# Fitting a minibinder to a BPL/LPL catalytic domain-containing protein

An exposed strand offers a binder backbone hydrogen bonds, while the helices and loops around it mix hydrocarbon with acidic side chains. The chemical problem at such a site is to cover nonpolar surface without stranding polar groups away from water. Here the target is a BPL/LPL catalytic domain-containing protein, and the binder has 76 residues. All structures and binding changes described are computed, not measured.

Target sequence: MAVDQLMMEQVNDRPILRVYHWVEPTVTFGYFLPLSEATDAFPDDELTYVRRWTGGGVVDHRIDLTYTLAVPRSHELASARGAESYRVIHQAVANVMNALGESVRLTVVDEGDGGAACFTNPVAYDLTNMSGEKVAGAGQRRSRYGLLHQGSVITKITAEAFTQQLVSELCPGTPHDWDPGADMLEASLELAQARYATESWLKKLG

Starting binder sequence: RERESEREREFRNRDGQLVKLKIIFIYKNGGTRVLLDINISNGQRYKSIQMFAYLGESDSESERERERERERERER

Predicted complex (target, then binder):
Amino acid sequence: MAVDQLMMEQVNDRPILRVYHWVEPTVTFGYFLPLSEATDAFPDDELTYVRRWTGGGVVDHRIDLTYTLAVPRSHELASARGAESYRVIHQAVANVMNALGESVRLTVVDEGDGGAACFTNPVAYDLTNMSGEKVAGAGQRRSRYGLLHQGSVITKITAEAFTQQLVSELCPGTPHDWDPGADMLEASLELAQARYATESWLKKLG
Amino acid sequence: RERESEREREFRNRDGQLVKLKIIFIYKNGGTRVLLDINISNGQRYKSIQMFAYLGESDSESERERERERERERER
Repeated sequence: MAVDQLMMEQVNDRPILRVYHWVEPTVTFGYFLPLSEATDAFPDDELTYVRRWTGGGVVDHRIDLTYTLAVPRSHELASARGAESYRVIHQAVANVMNALGESVRLTVVDEGDGGAACFTNPVAYDLTNMSGEKVAGAGQRRSRYGLLHQGSVITKITAEAFTQQLVSELCPGTPHDWDPGADMLEASLELAQARYATESWLKKLG
Repeated sequence: RERESEREREFRNRDGQLVKLKIIFIYKNGGTRVLLDINISNGQRYKSIQMFAYLGESDSESERERERERERERER
């Protein structure tokens, strides 16, 4: 969480993509959800629960590939309506997964009965496999910095291959190195301890 | 072509524990792989691997080259 916030605060003219696996058994939940929704959905004393800076539902990161797209305010994805930016990013993720040997579909309409699914799982433009199981979802946050998109993918694709192919889908130009720098990474540990690892943040809405 | 850069940081966290942070940056094919090794004086150690990529246009490379040329002109 802290790295993604600092990325979003430092992004200038181009989107930045971060792809990683969680080091520890972790469940994240959206900014607007109570902690009890996460603990009820995944009751396990060995799990770390983390409130996100983005919205959305509860996500189990024990078996996922996690990615973040920090989109600067100046970029057209940041000015698109939330549903459109979500669709564009998830179409790119679907293209990556299908190009690298997985069979997935972009969900075009709400697939639940309505109501409660909207609070815990984004319904429109999630990805499902051919068995109808959800394999990708995301949460978003808009701010003065732009659009922060945090996604989760159930995949066998490596972080390196996913990164290279997703960059190709989202940016037809030549990608450049982005160096987060040691100072930003150190600041992220301090921010995590000061905000994201605190009980007041975790229990912000109960 | 792969390049590496190593950085180390040392600081105290909010609990007063000494944190040693070792970072290896690996630059390859327009992306950056970051290896992060965190050692805390309470005995905890964390390792992570993260991929970063810049969804950029090639024009920024040209602007950096123009800046480098202006700097060379000043040194002449």

The binder's fourth strand pairs with the target backbone at L17 and V19, while its other strands cover a loop and helix running from target D177 to A194. Each trial makes a mutation in the baseline, the best binder so far.

## Trial 1: Q50N

The predicted consequence of Q50N is weakened binding. Binder Q50, on the fourth strand, hydrogen-bonds to target R18 and rests against target Y20. The variant has no reliable modelled pose, so its contacts are unknown. Asparagine keeps the amide but is one methylene shorter, and may fall short of these partners. Q50 stays.

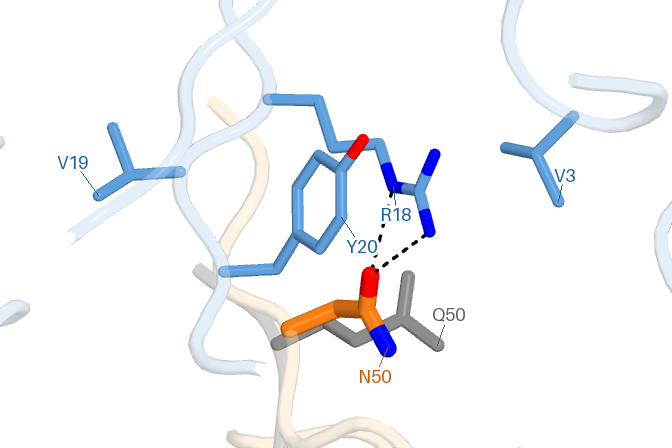
Q50N beside target V3, R18, V19 and Y20, with the old side chain gray, the new one orange and target residues blue. These views use one predicted model apiece and draw its polar contacts as dashes; the text counts only contacts that most of the models share.

## Trial 2: N13D

There is reason to expect that N13D makes binding weaker. Binder N13, on the first strand, lies against target Q193, but the variant cannot be placed with confidence. Aspartate has nearly the same shape, which points to charge as the cause: a carboxylate may be unwelcome near the helix bearing target E186 and E190. The baseline keeps N13.

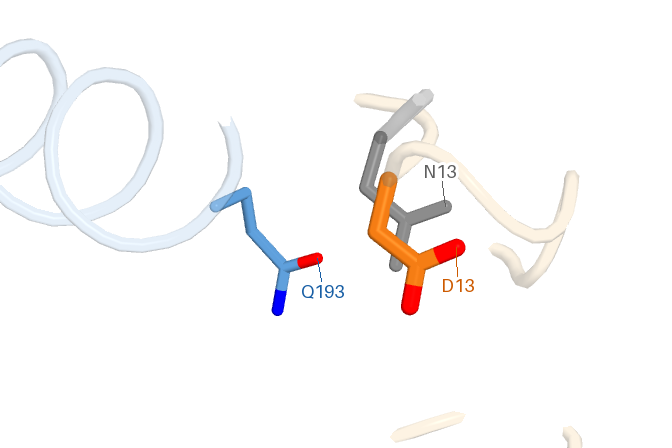
N13D shown with target Q193.

## Trial 3: M51A

The computed verdict on M51A is poorer binding. Binder M51, on the fourth strand, forms a backbone hydrogen bond with target V19 and touches that residue along with target A159, E160 and T163. No trustworthy pose emerges for the variant. Alanine could still pair through its backbone, so the likely loss is side-chain coverage of the helix. The mutation is dropped.

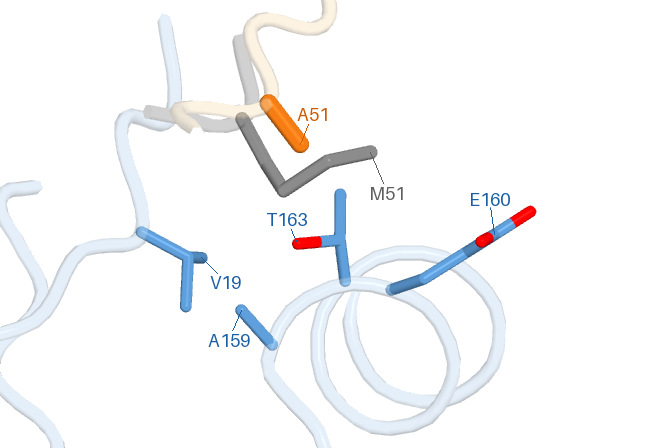
M51A among target V19, A159, E160 and T163.

## Trial 4: F11L

For the F11L variant, the predicted strength of binding shrinks. Binder F11 extends from the first strand onto target E186 and L189, whereas the leucine's placement is uncertain. Both side chains are hydrophobic, but a broad, flat ring plausibly covers this helix face better than a smaller, branched group. F11 remains.

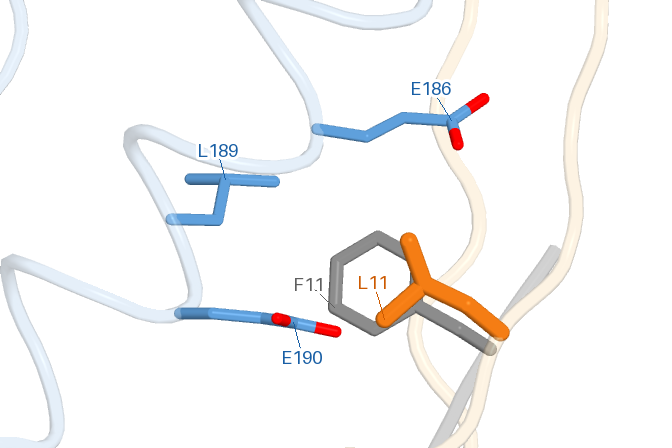
F11L next to target E186, L189 and E190.

## Trial 5: Y46I

If the binder takes on Y46I, its engagement with the target is expected to be preserved. On the fourth strand, tyrosine contacts target E24, while isoleucine meets neighboring V23 instead. One loop contact appears to substitute for another. With no clear gain, the baseline retains Y46.

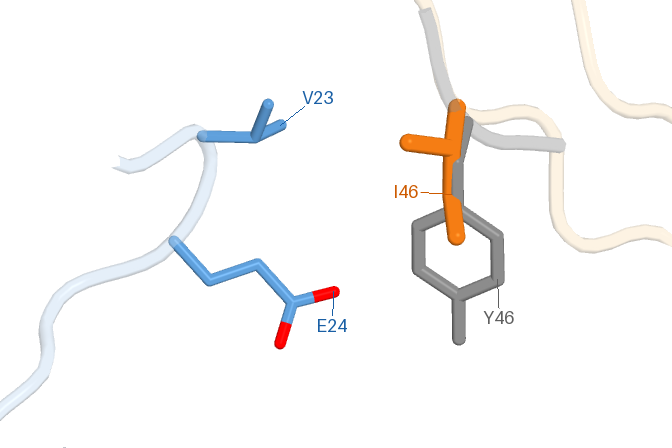
Y46I beside target V23 and E24.

## Trial 6: M51Y

The modelled consequence of M51Y is strengthened binding. Tyrosine keeps the backbone hydrogen bond to target V19 and the contacts with target A159, E160 and T163. Side-chain contact with V19 disappears, and binder Q50 leaves target Y20, so the contacts alone do not explain the gain. Read alongside M51A, the result suggests that a large side chain suits this helix surface, and a rigid ring may cover it better than flexible methionine. M51Y enters the baseline.

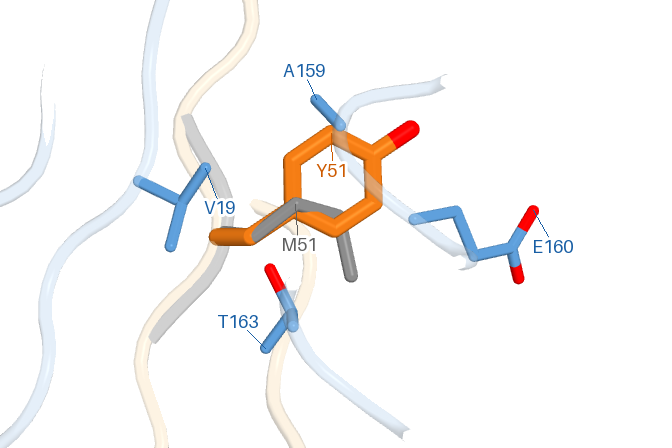
M51Y among target V19, A159, E160 and T163.

## Trial 7: F25Y

F25Y can be expected to make binding stronger. On the second strand, either ring lies along target D179, P180 and G181. Tyrosine gives up contact with target L185 but hydrogen-bonds to the backbone of target A182, a plausible source of the gain, since its hydroxyl can satisfy a polar group that phenylalanine cannot.

Elsewhere, binder L21 reaches target L185 and binder Q50 regains target Y20, while backbone hydrogen bonds from binder G31 to target D177 and binder Y54 to target H176 are lost. F25Y is carried forward with M51Y.

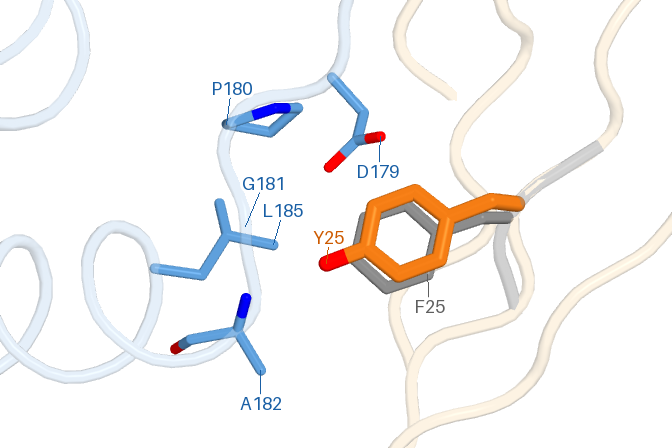
F25Y with target D179, P180, G181, A182 and L185.

## Trial 8: L21M

On balance, L21M leaves predicted binding unaffected. Binder L21, on the second strand, nestles against target L185 and L189. Methionine keeps the former and exchanges the latter for target E186, apparently supplying comparable nonpolar cover. L21 is retained.

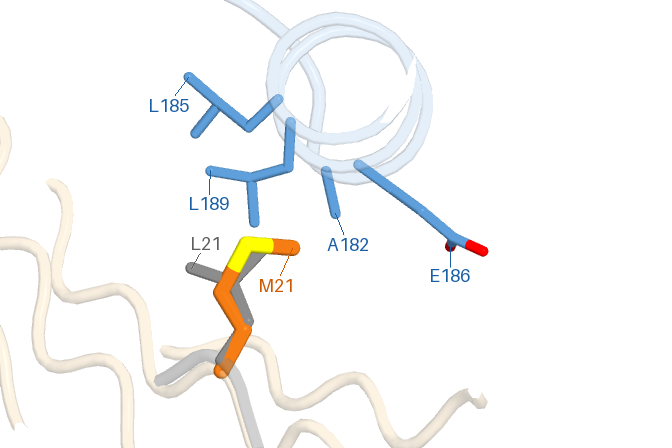
L21M near target A182, L185, E186 and L189.

## Trial 9: I23V

For the I23V variant, computed binding strength falls. Binder I23, on the second strand, touches target A182 and L185, but valine, one carbon smaller, reaches only L185. New contacts appear elsewhere: binder Y25 hydrogen-bonds to the target P180 backbone, and binder L36 and Y54 meet target L185 and I16, respectively. These seemingly fail to repay the looser fit at the helix, and I23 stays.

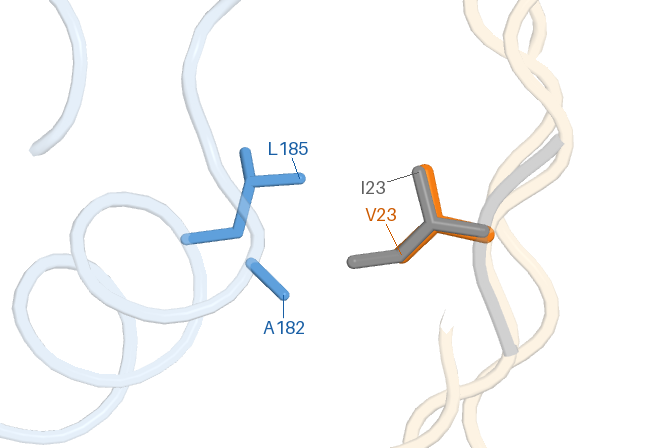
I23V beside target A182 and L185.

## Trial 10: F52L

If the binder takes on F52L, its engagement is predicted to be severely impaired. From the fourth strand, binder F52 sits among target V3, M7, R18, W178 and P180, bridging distant parts of the target sequence. The variant finds no dependable pose. Leucine probably underfills this largely nonpolar pocket, and it offers no aromatic face to the arginine or tryptophan. F52 is kept.

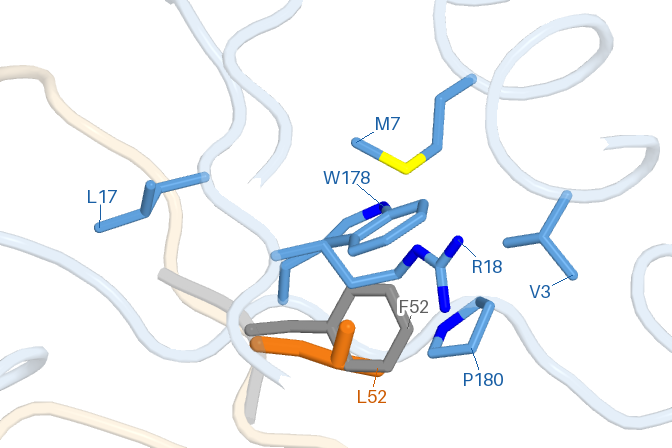
F52L among target V3, M7, L17, R18, W178 and P180.

## Trial 11: A53E

The expected consequence of A53E is greatly weakened binding. Binder A53 continues the fourth strand's pairing through a backbone hydrogen bond to target L17. The glutamate's contacts cannot be assigned reliably. With the backbones so close, a long, charged side chain may be both crowded and deprived of water. A53 remains.

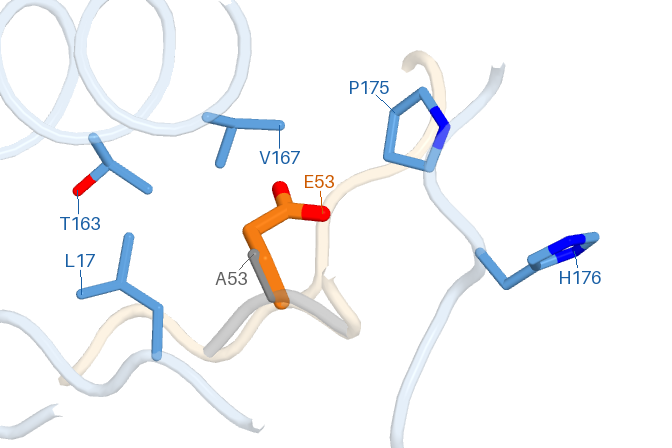
A53E with target L17, T163, V167, P175 and H176.

## Trial 12: R9Y

There is reason to expect that R9Y makes binding much weaker. Binder R9, on the first strand, leans on target A182 and forms salt bridges with target D183 and E186. The variant's position on the target is unresolved, but neutral tyrosine cannot replace that charge pairing, which likely accounts for the loss. The baseline keeps R9.

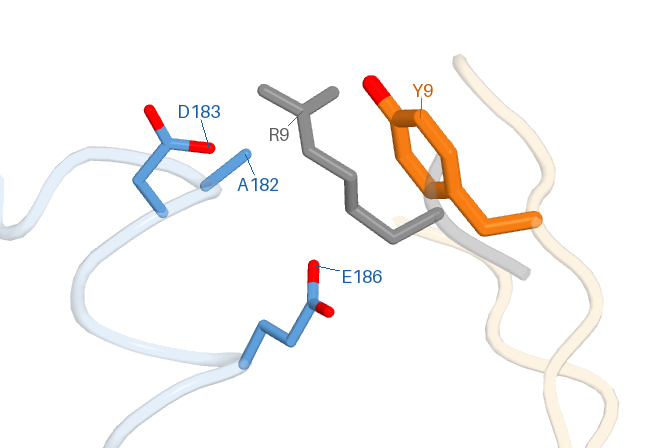
R9Y overlaid on the earlier design's pose, with target A182, D183 and E186.

## Trial 13: L21N

The modelled verdict on L21N is far poorer binding. The mutation removes the leucine that meets target L185 and L189, and no convincing arrangement of the complex results. Because methionine is tolerated here, the requirement seems to be nonpolar bulk. A short amide would have to shed water against side chains that offer no hydrogen bonds in return. L21 stays.

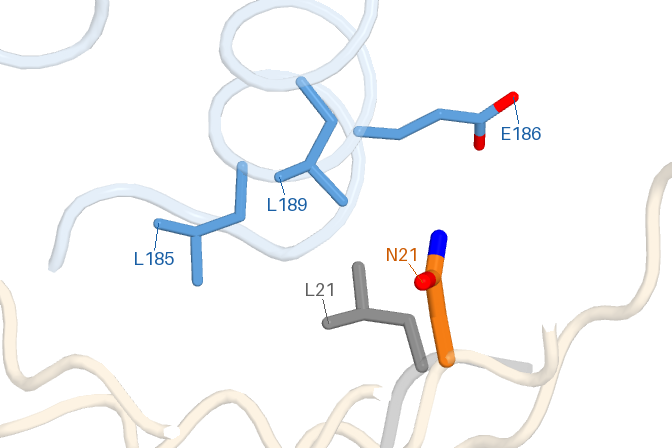
L21N overlaid on the earlier design's pose, with target L185, E186 and L189.

## Trial 14: G31I

For the G31I variant, the predicted strength of binding grows. In the baseline, binder G31 on the third strand has no persistent target contact. Isoleucine reaches target T163, Q164 and V167, although salt bridges from binder K28 and R33 to target E160 are lost. The added helix coverage presumably outweighs that cost, and a beta-branched residue may also steady the strand. G31I joins the baseline.

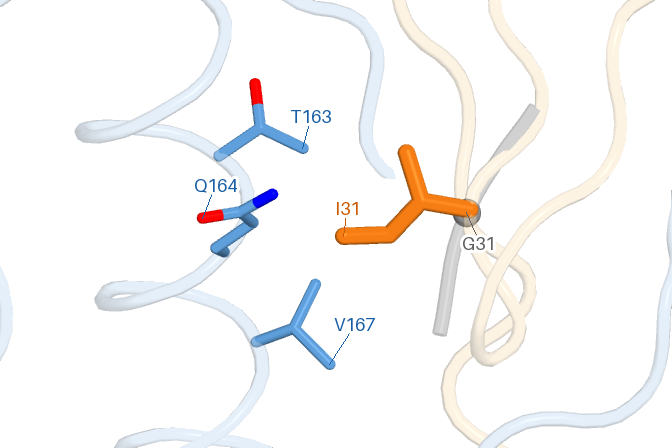
G31I beside target T163, Q164 and V167.

## Trial 15: E57Q

If the binder takes on E57Q, its modelled engagement is preserved. In this binder loop, glutamate and glutamine both rest against target P172, suggesting that the contact does not depend on charge. E57 is retained.

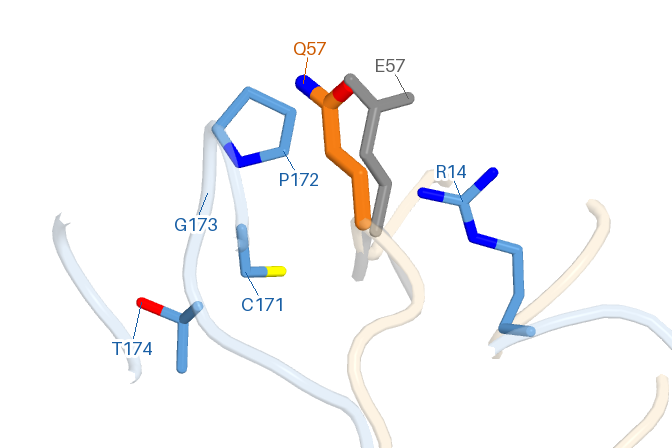
E57Q near target R14, C171, P172, G173 and T174.

## The F25Y/G31I/M51Y design

The best design overall carries F25Y/G31I/M51Y. It is predicted to bind far better than the starting binder, with a confidently modelled interface.

Final binder sequence: RERESEREREFRNRDGQLVKLKIIYIYKNGITRVLLDINISNGQRYKSIQYFAYLGESDSESERERERERERERER

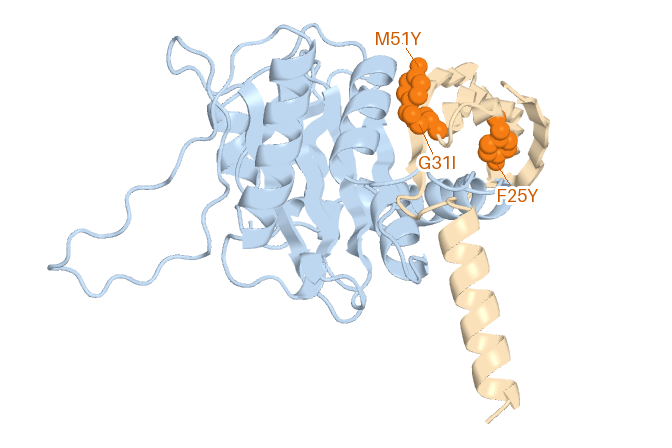
The whole final complex, with the target pale blue, the binder pale orange and the side chains of F25Y/G31I/M51Y as orange spheres.

## What this target wants from a binder

The predictions favor a binder strand paired with target L17 and V19, carrying a long amide at position 50, aromatic rings at 51 and 52, and a small residue at 53. Against the helix around target L185, they favor a positive charge at binder position 9, a ring at 11, a neutral amide at 13, leucine or methionine at 21, and isoleucine at 23. Binder Y25 adds a hydrogen bond to the target backbone, and binder I31 extends nonpolar coverage to target V167. Binder positions 46 and 57 tolerate the substitutions tried.

The predictions argue against shortening binder residues 11, 23, 50 or 51, or making 13 acidic. They weigh most heavily against losing the ring at 52 or the charge at 9, placing glutamate at 53, and putting a short polar side chain at 21.